# Design review: a minibinder for a KTSC domain-containing protein

The target was the KTSC domain-containing protein from Aurantimonas manganoxydans.

Target sequence: MNSAGGDLIQSRRLGRSALFPRETMLRILAVLLLMTTVAHADDVLDRVKQVNNVRYAALTPSGSSVRAVVYDRHDTQVVRKLCEVSSDFRYVFIVPLGEFNKAHRELNRVPITRTVQHSCKG

Starting binder sequence: QYRELRRLLARLKSGRASEAEKRRIYKAFEDAMNDEINRTGKPPPGYDEMFNAGSPREVIRAAERFLQ

The predicted pose of the binder on its target:
Amino acid sequence: MNSAGGDLIQSRRLGRSALFPRETMLRILAVLLLMTTVAHADDVLDRVKQVNNVRYAALTPSGSSVRAVVYDRHDTQVVRKLCEVSSDFRYVFIVPLGEFNKAHRELNRVPITRTVQHSCKG
Amino acid sequence: QYRELRRLLARLKSGRASEAEKRRIYKAFEDAMNDEINRTGKPPPGYDEMFNAGSPREVIRAAERFLQ
Repeated sequence: MNSAGGDLIQSRRLGRSALFPRETMLRILAVLLLMTTVAHADDVLDRVKQVNNVRYAALTPSGSSVRAVVYDRHDTQVVRKLCEVSSDFRYVFIVPLGEFNKAHRELNRVPITRTVQHSCKG
Repeated sequence: QYRELRRLLARLKSGRASEAEKRRIYKAFEDAMNDEINRTGKPPPGYDEMFNAGSPREVIRAAERFLQ
């Protein structure tokens, strides 16, 4: 591993002969994937929370579904806008504000039977 | 019926799954639990724990309750 670290020696001209070792390239790719994944998850939830009519929200552990507390459960655009936040979303669960309040504003206490499930993929 | 889900749980418990693989495993359980709700009208064991999980360990516990 360390023997390939002499990259300066291999940069004879414009560095055209300096190739990263396969292991180093894989490590750089892995770090970029990890950083992208973390930033992507935070960005997705932030965008969900910025959708008009959304009071509060949480992603599921996979990040493929979202539970969203809404001020106006009759707004016909909120599901569409939530589905547009990420092409990976499968379900949106609309939580009426009244149910959220009955659960003392703790989303994890709202029974799934008190939410409205919408499929983003069909 | 749950044979594939048990395989995925074992993979998750091994600690060797990548972050992307973990998310696919989480989705498989979430989808299975949502299919149960759609079929029966009632959340299965482990549903609330799964959907509130903040760590792989909590997901494992929820998945185990689902598969018991």

All structures and binding changes described here are computed predictions, and none was observed in an experiment.

## The binder's second and third helices

Step 1, F51Y, was predicted to be harmless, with no clear gain. In the binder's third helix, F51 had rested against target T60. The tyrosine lay against target R67 and I112 instead, with hydrogen bonds involving R67 and the backbone of V110 and I112. These new contacts brought no net advantage, so the starting design remained the template, the best design so far on which each change was made.

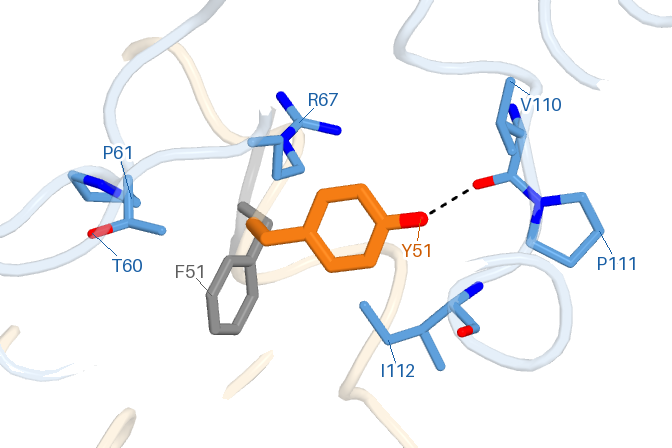
F51Y near target T60, R67, V110 and I112, with the old side chain in gray, the new one in orange and target residues in blue. Throughout, dashed lines are the polar contacts of just the one model drawn; the discussion ignores those that don't recur across predictions.

Step 2, E19Q, left predicted affinity about level. Neither side chain made steady contact with the target from this position in the second helix. Binder N38 gained a hydrogen bond to target Y91, to no evident benefit, and the change was dropped.

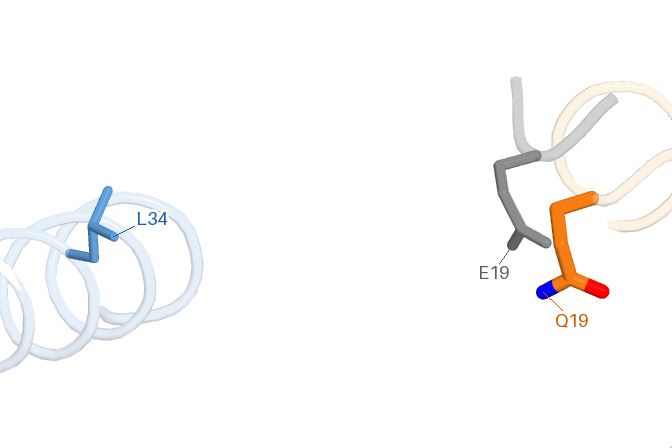
E19Q, shown with target L34.

In step 3, M50Y came out ahead in the prediction. The methionine in the third helix had only grazed target P61, whereas the tyrosine lay against T60 and P61 and hydrogen-bonded to the backbone of S62. A ring with a polar tip plausibly suited this loop, which offered both a proline surface and free backbone groups. Binder E30 traded its contact with the S62 backbone for a hydrogen bond to target S65, and binder F51 reached target R67. Y50 entered the template.

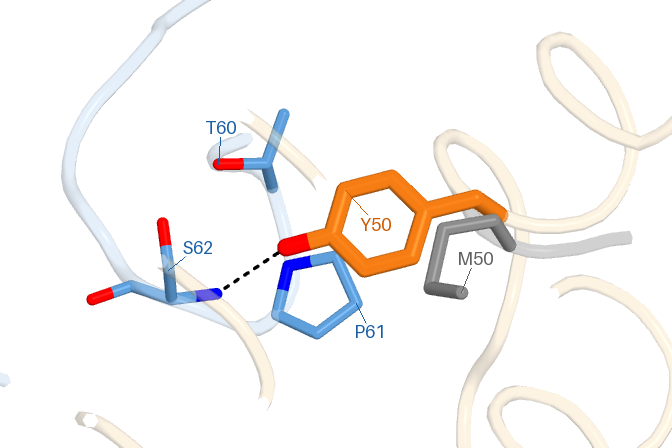
M50Y beside target T60, P61 and S62.

## The target's strands and the loop around P61

Step 4, K22R/N34I/I37R, was favored by the calculation. All three positions lay in the second helix, and residue 22 made no steady contact before or after. N34 had touched target Y91, while I34 reached both Y91 and F93, a reasonable match of a hydrophobic side chain to an aromatic patch. R37 brushed target F93, I112, T115 and Q117, where isoleucine had made no lasting contact. Binder P43, Y50 and F51 lost some packing. All three changes were kept, though their separate contributions were unknown.

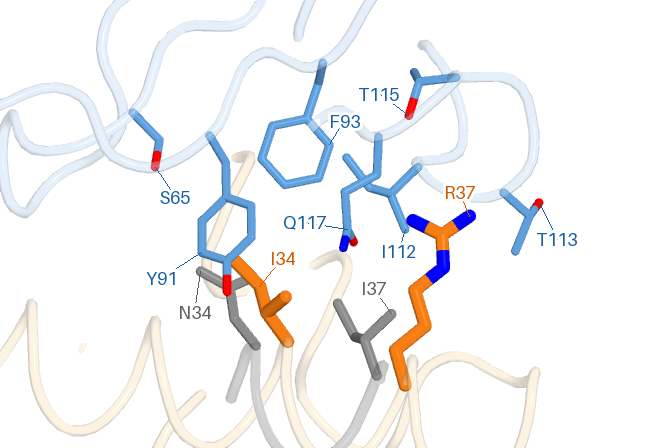
N34I and I37R, with target residues including Y91, F93, I112 and Q117.

Predicted affinity was higher in step 5, with A53V/G54R in the loop after the third helix. Valine settled against target P61, which alanine had hardly reached. R54 came near the like charge of target R109, where glycine had made no contact, and binder N52 lost a hydrogen bond to the backbone of target N108. Fuller cover of the proline was the more plausible benefit, but neither change was tested alone. Both joined the template.

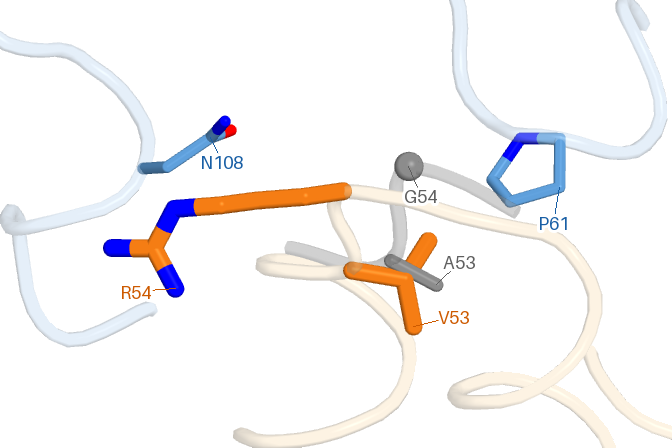
A53V and G54R, with target P61 and N108.

Step 6, E30R, was predicted to be very harmful. From the second helix, E30 had accepted hydrogen bonds from target T60, S62 and S65. With arginine, no reliable binding arrangement emerged, so its contacts could not be read. A longer, positive side chain that donates hydrogen bonds probably could not replace a carboxylate in this hydroxyl cluster. E30 stayed.

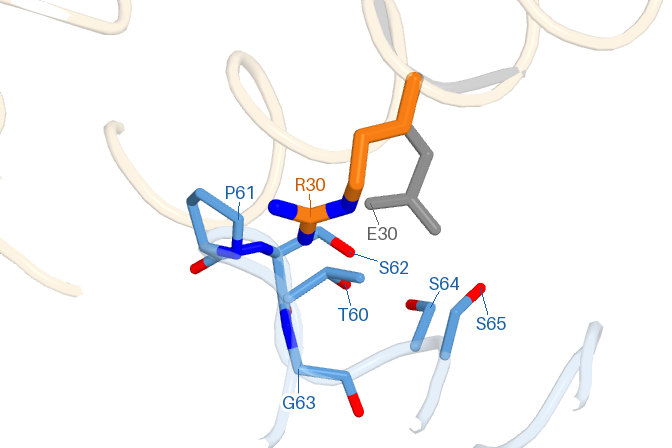
E30R laid onto the earlier design's pose, beside the target stretch from T60 to S65.

## Around target S64, R90 and I112

In step 7, K27R/Y47F/V59W came out far behind in the prediction. K27, in the second helix, had lain against target S64 near the positive R90; arginine left S64 and pressed against R90 itself. In the third helix, F47 kept the tyrosine's contact with target I112. In the fourth, W59 lost the valine's contact with target P61. Binder Y50 also lost its hydrogen bond to the target S62 backbone. Charge repulsion and poorer cover of the loop were both possible causes, and the set was discarded.

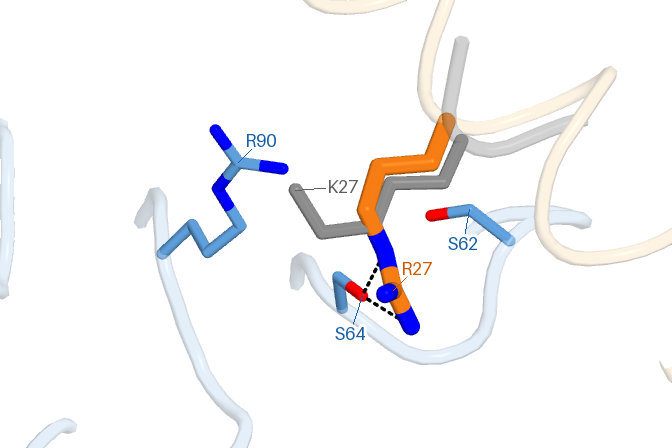
K27R near target S62, S64 and R90.

Step 8 tested Y47F alone, which was predicted to be harmless. Either ring rested on target I112, so the hydroxyl seemed dispensable, and the previous loss more likely involved the other changes. With nothing gained, the template kept Y47.

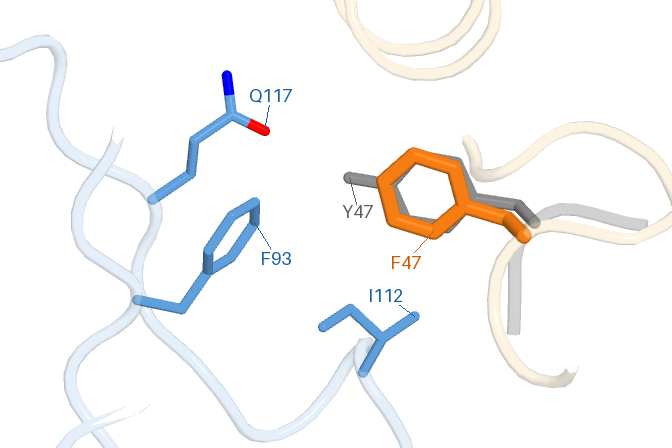
Y47F with target F93, I112 and Q117.

Step 9, K27R/D48V/V59W, was strongly disfavored by the calculation. R27 again left target S64 and stayed near R90. D48, in the third helix, had touched target I112 and hydrogen-bonded to its backbone, while valine only skimmed I112 and T113. W59 did reach target P61 this time, but binder V53 no longer did, and binder Y50 and N52 lost their bonds to the backbone of target S62 and V110. The damage could not be assigned to one change, and none was kept.

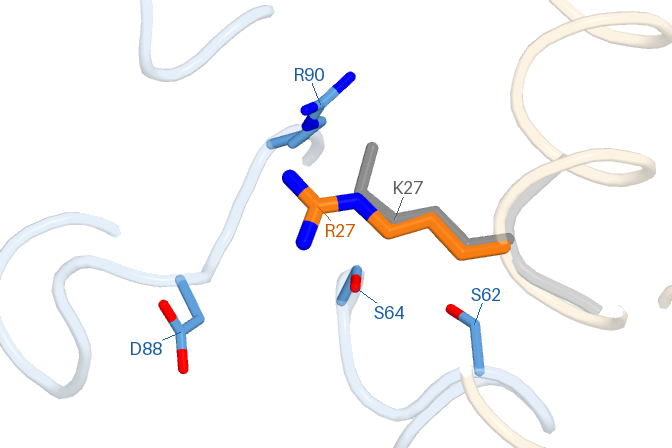
K27R with target S62, S64, D88 and R90.

With K27R alone, in step 10, predicted affinity was lower, though by less than in the combinations. Arginine kept the contact with target S64 and added a hydrogen bond to it. Binder N52 regained its bond to the target N108 backbone, while binder D48 lost its packing against target I112. These contacts did not clearly explain the decline. Lysine was retained.

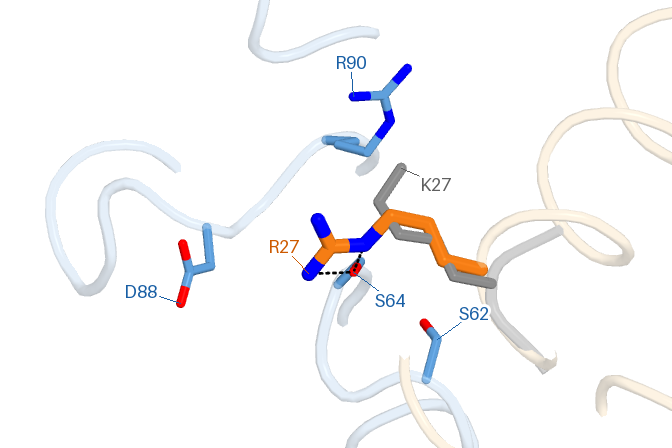
K27R as a single change, beside target S62, S64, D88 and R90.

Step 11, L8R/K27R/I60F, was predicted to be very harmful and was set aside. Binder positions 8 and 60, in the first and fourth helices, had no steady target contact in either form. R27 moved from target S64 onto R90, the Y50 bond to target S62 disappeared, and binder V59 left target P61. Replacing two aliphatic residues may have disturbed the binder's own helix packing, adding to the cost of K27R.

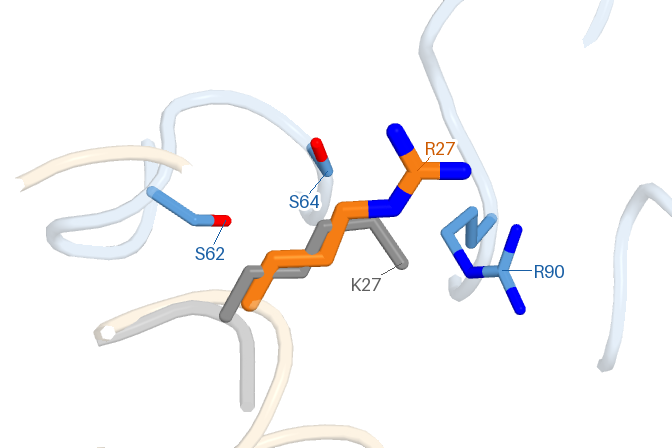
K27R alongside target S62, S64 and R90.

Predicted affinity was much lower for K27Q/R37E/D48N in step 12. Q27 removed the like-charge pairing, touched target S62 and R90, and hydrogen-bonded to S64. E37 replaced the arginine's light contacts with a bond to target Q117, but binder N38 lost its own bond to that residue. N48 scarcely reached target I112 and lacked the aspartate's backbone bond. Binder E30 shifted from target S65 to the S62 backbone, which Y50 released. The new hydrogen bonds apparently did not make up for those lost, and the template stood.

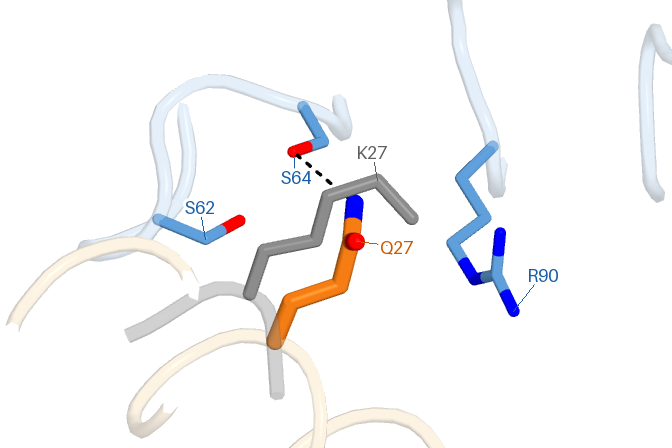
K27Q near target S62, S64 and R90.

## The second helix and the target's loops

Step 13, E36H, was predicted to be helpful. Neither residue made steady contact with the target from this site in the second helix, so the contacts offered no explanation. Removing a negative charge might have acted indirectly. H36 was carried forward.

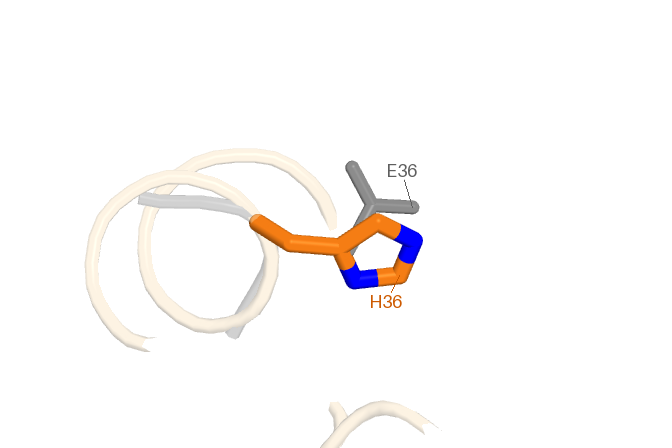
E36H, with no target residue close enough to be drawn.

In step 14, D48Y/Y50F/V59Y was heavily disfavored by the calculation. Y48 preserved the aspartate's contact and backbone bond with target I112, but not its contact with P111. F50, lacking the hydroxyl, lost the bond to target S62 and only brushed P61, while Y59 still touched P61 as valine had. Binder E30 loosened from target T60 and S65 in favor of the S62 backbone, and binder N52 lost its bond to target V110. The result was consistent with a role for the Y50 hydroxyl but did not isolate it. None of the changes was adopted.

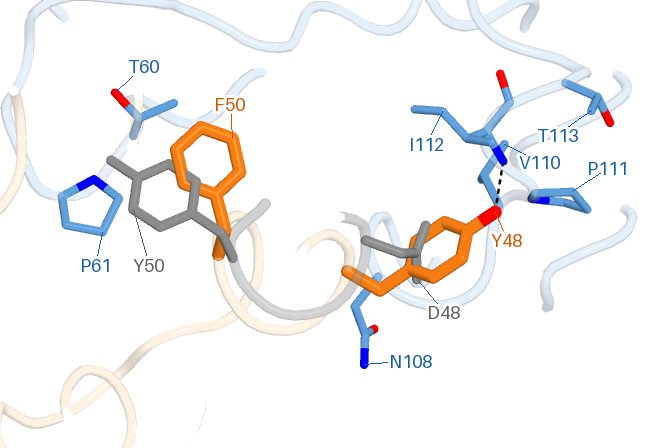
D48Y and Y50F, with target residues including T60, P61, P111 and I112.

Step 15, R23Q/Y26F/K27V, all in the second helix, fell far behind in the prediction and was not kept. R23 had grazed target P61 and S62, and Y26 had rested on both; their replacements reached only S62. V27 touched target R90 instead of S64. Binder D35 lost its salt bridge to R90, and binder D31 and E30 lost packing against target R90 and T60, respectively, suggesting a poorer seating of the whole helix.

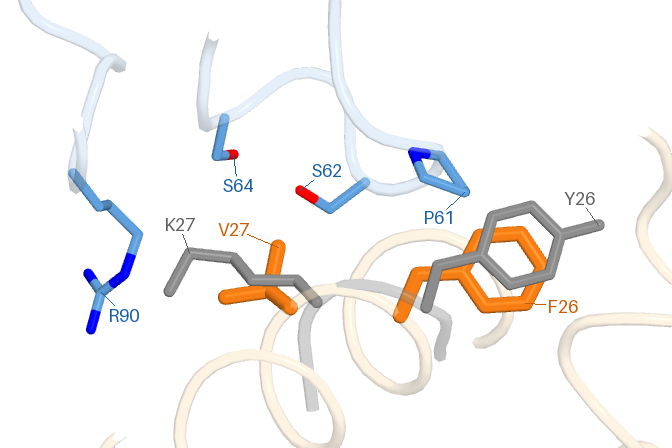
Y26F and K27V with target P61, S62, S64 and R90.

Y26F alone, in step 16, left predicted affinity essentially unchanged. Phenylalanine covered target P61 and S62 as tyrosine had, so the ring appeared sufficient. The preceding loss therefore pointed toward R23Q, K27V or the combination. Y26 remained in the template.

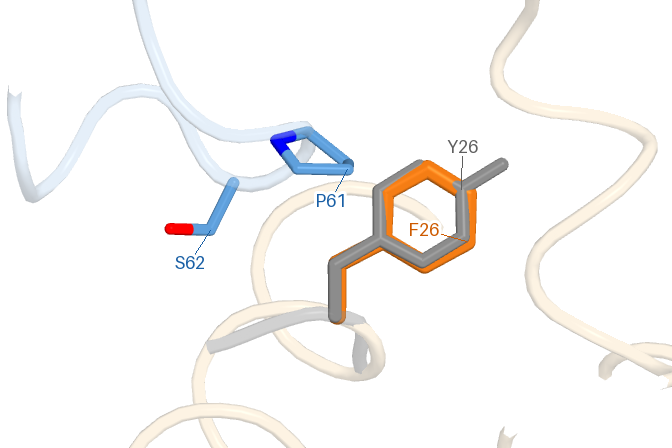
Y26F against target P61 and S62.

Step 17, V59A, was predicted to be very harmful. Alanine hardly reached target P61, against which valine had fitted. Binder K27, E30 and D31 also lost their packing against target S64, T60 and R90, respectively. This small loss of bulk in the fourth helix seemed to unsettle the second helix as well, and V59 was retained.

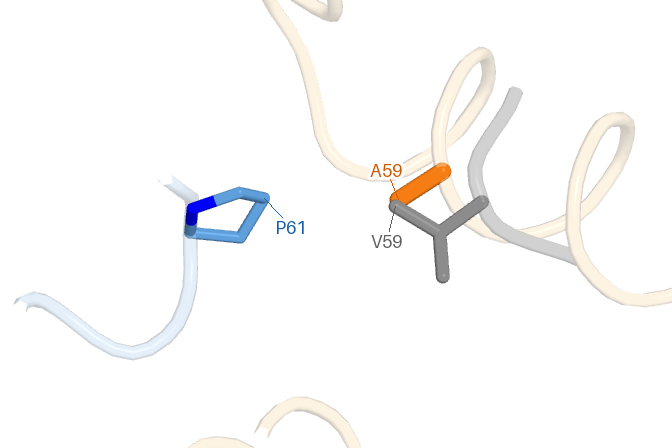
V59A beside target P61.

## What the target wants from a binder

The best design was the template from step 13, carrying K22R/N34I/E36H/I37R/M50Y/A53V/G54R. It came out far ahead of the start in the prediction, with a confidently modelled interface.

Final binder sequence: QYRELRRLLARLKSGRASEAERRRIYKAFEDAMIDHRNRTGKPPPGYDEYFNVRSPREVIRAAERFLQ

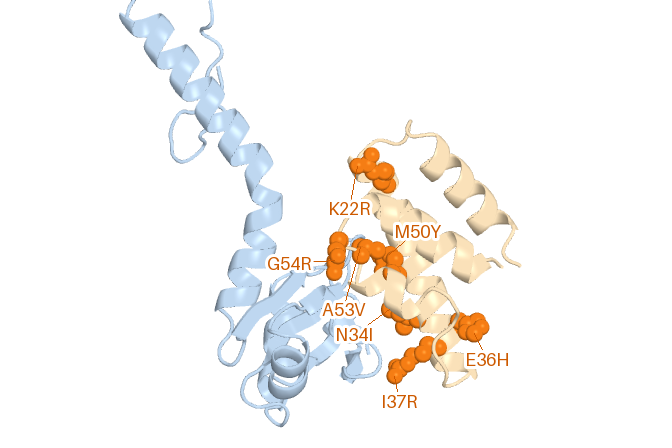
The final complex, with the target in pale blue, the binder in pale orange and side chains that differ from the start as orange spheres.

The predictions favored close cover of target P61 by binder Y26, Y50, V53 and V59. Either tyrosine or phenylalanine served at 26, while tyrosine at 50 also bonded to the target S62 backbone, a link missing from many of the poorest variants. Valine was preferred at 59: alanine appeared too small, and large aromatics were tried only in combinations that fared badly. Next to this cluster, the calculation favored the E30 carboxylate among target T60, S62 and S65.

In the best model, the acidic D31 and D35 paired with target R90, and hydrophobic I34 covered target Y91 and F93. Binder F51 and Y47 met target I112, and both positions tolerated either tyrosine or phenylalanine. Polar R37 and N38 bonded to target Q117, D48 to the I112 backbone, and N52 to R67 and the V110 backbone. Most of these roles were not tested singly.

The predictions argued most directly against arginine at binder positions 27 and 30 and alanine at 59. They also suggested caution with replacing K27 by other residues, replacing D48, or altering L8 and I60, although that evidence came only from combined changes.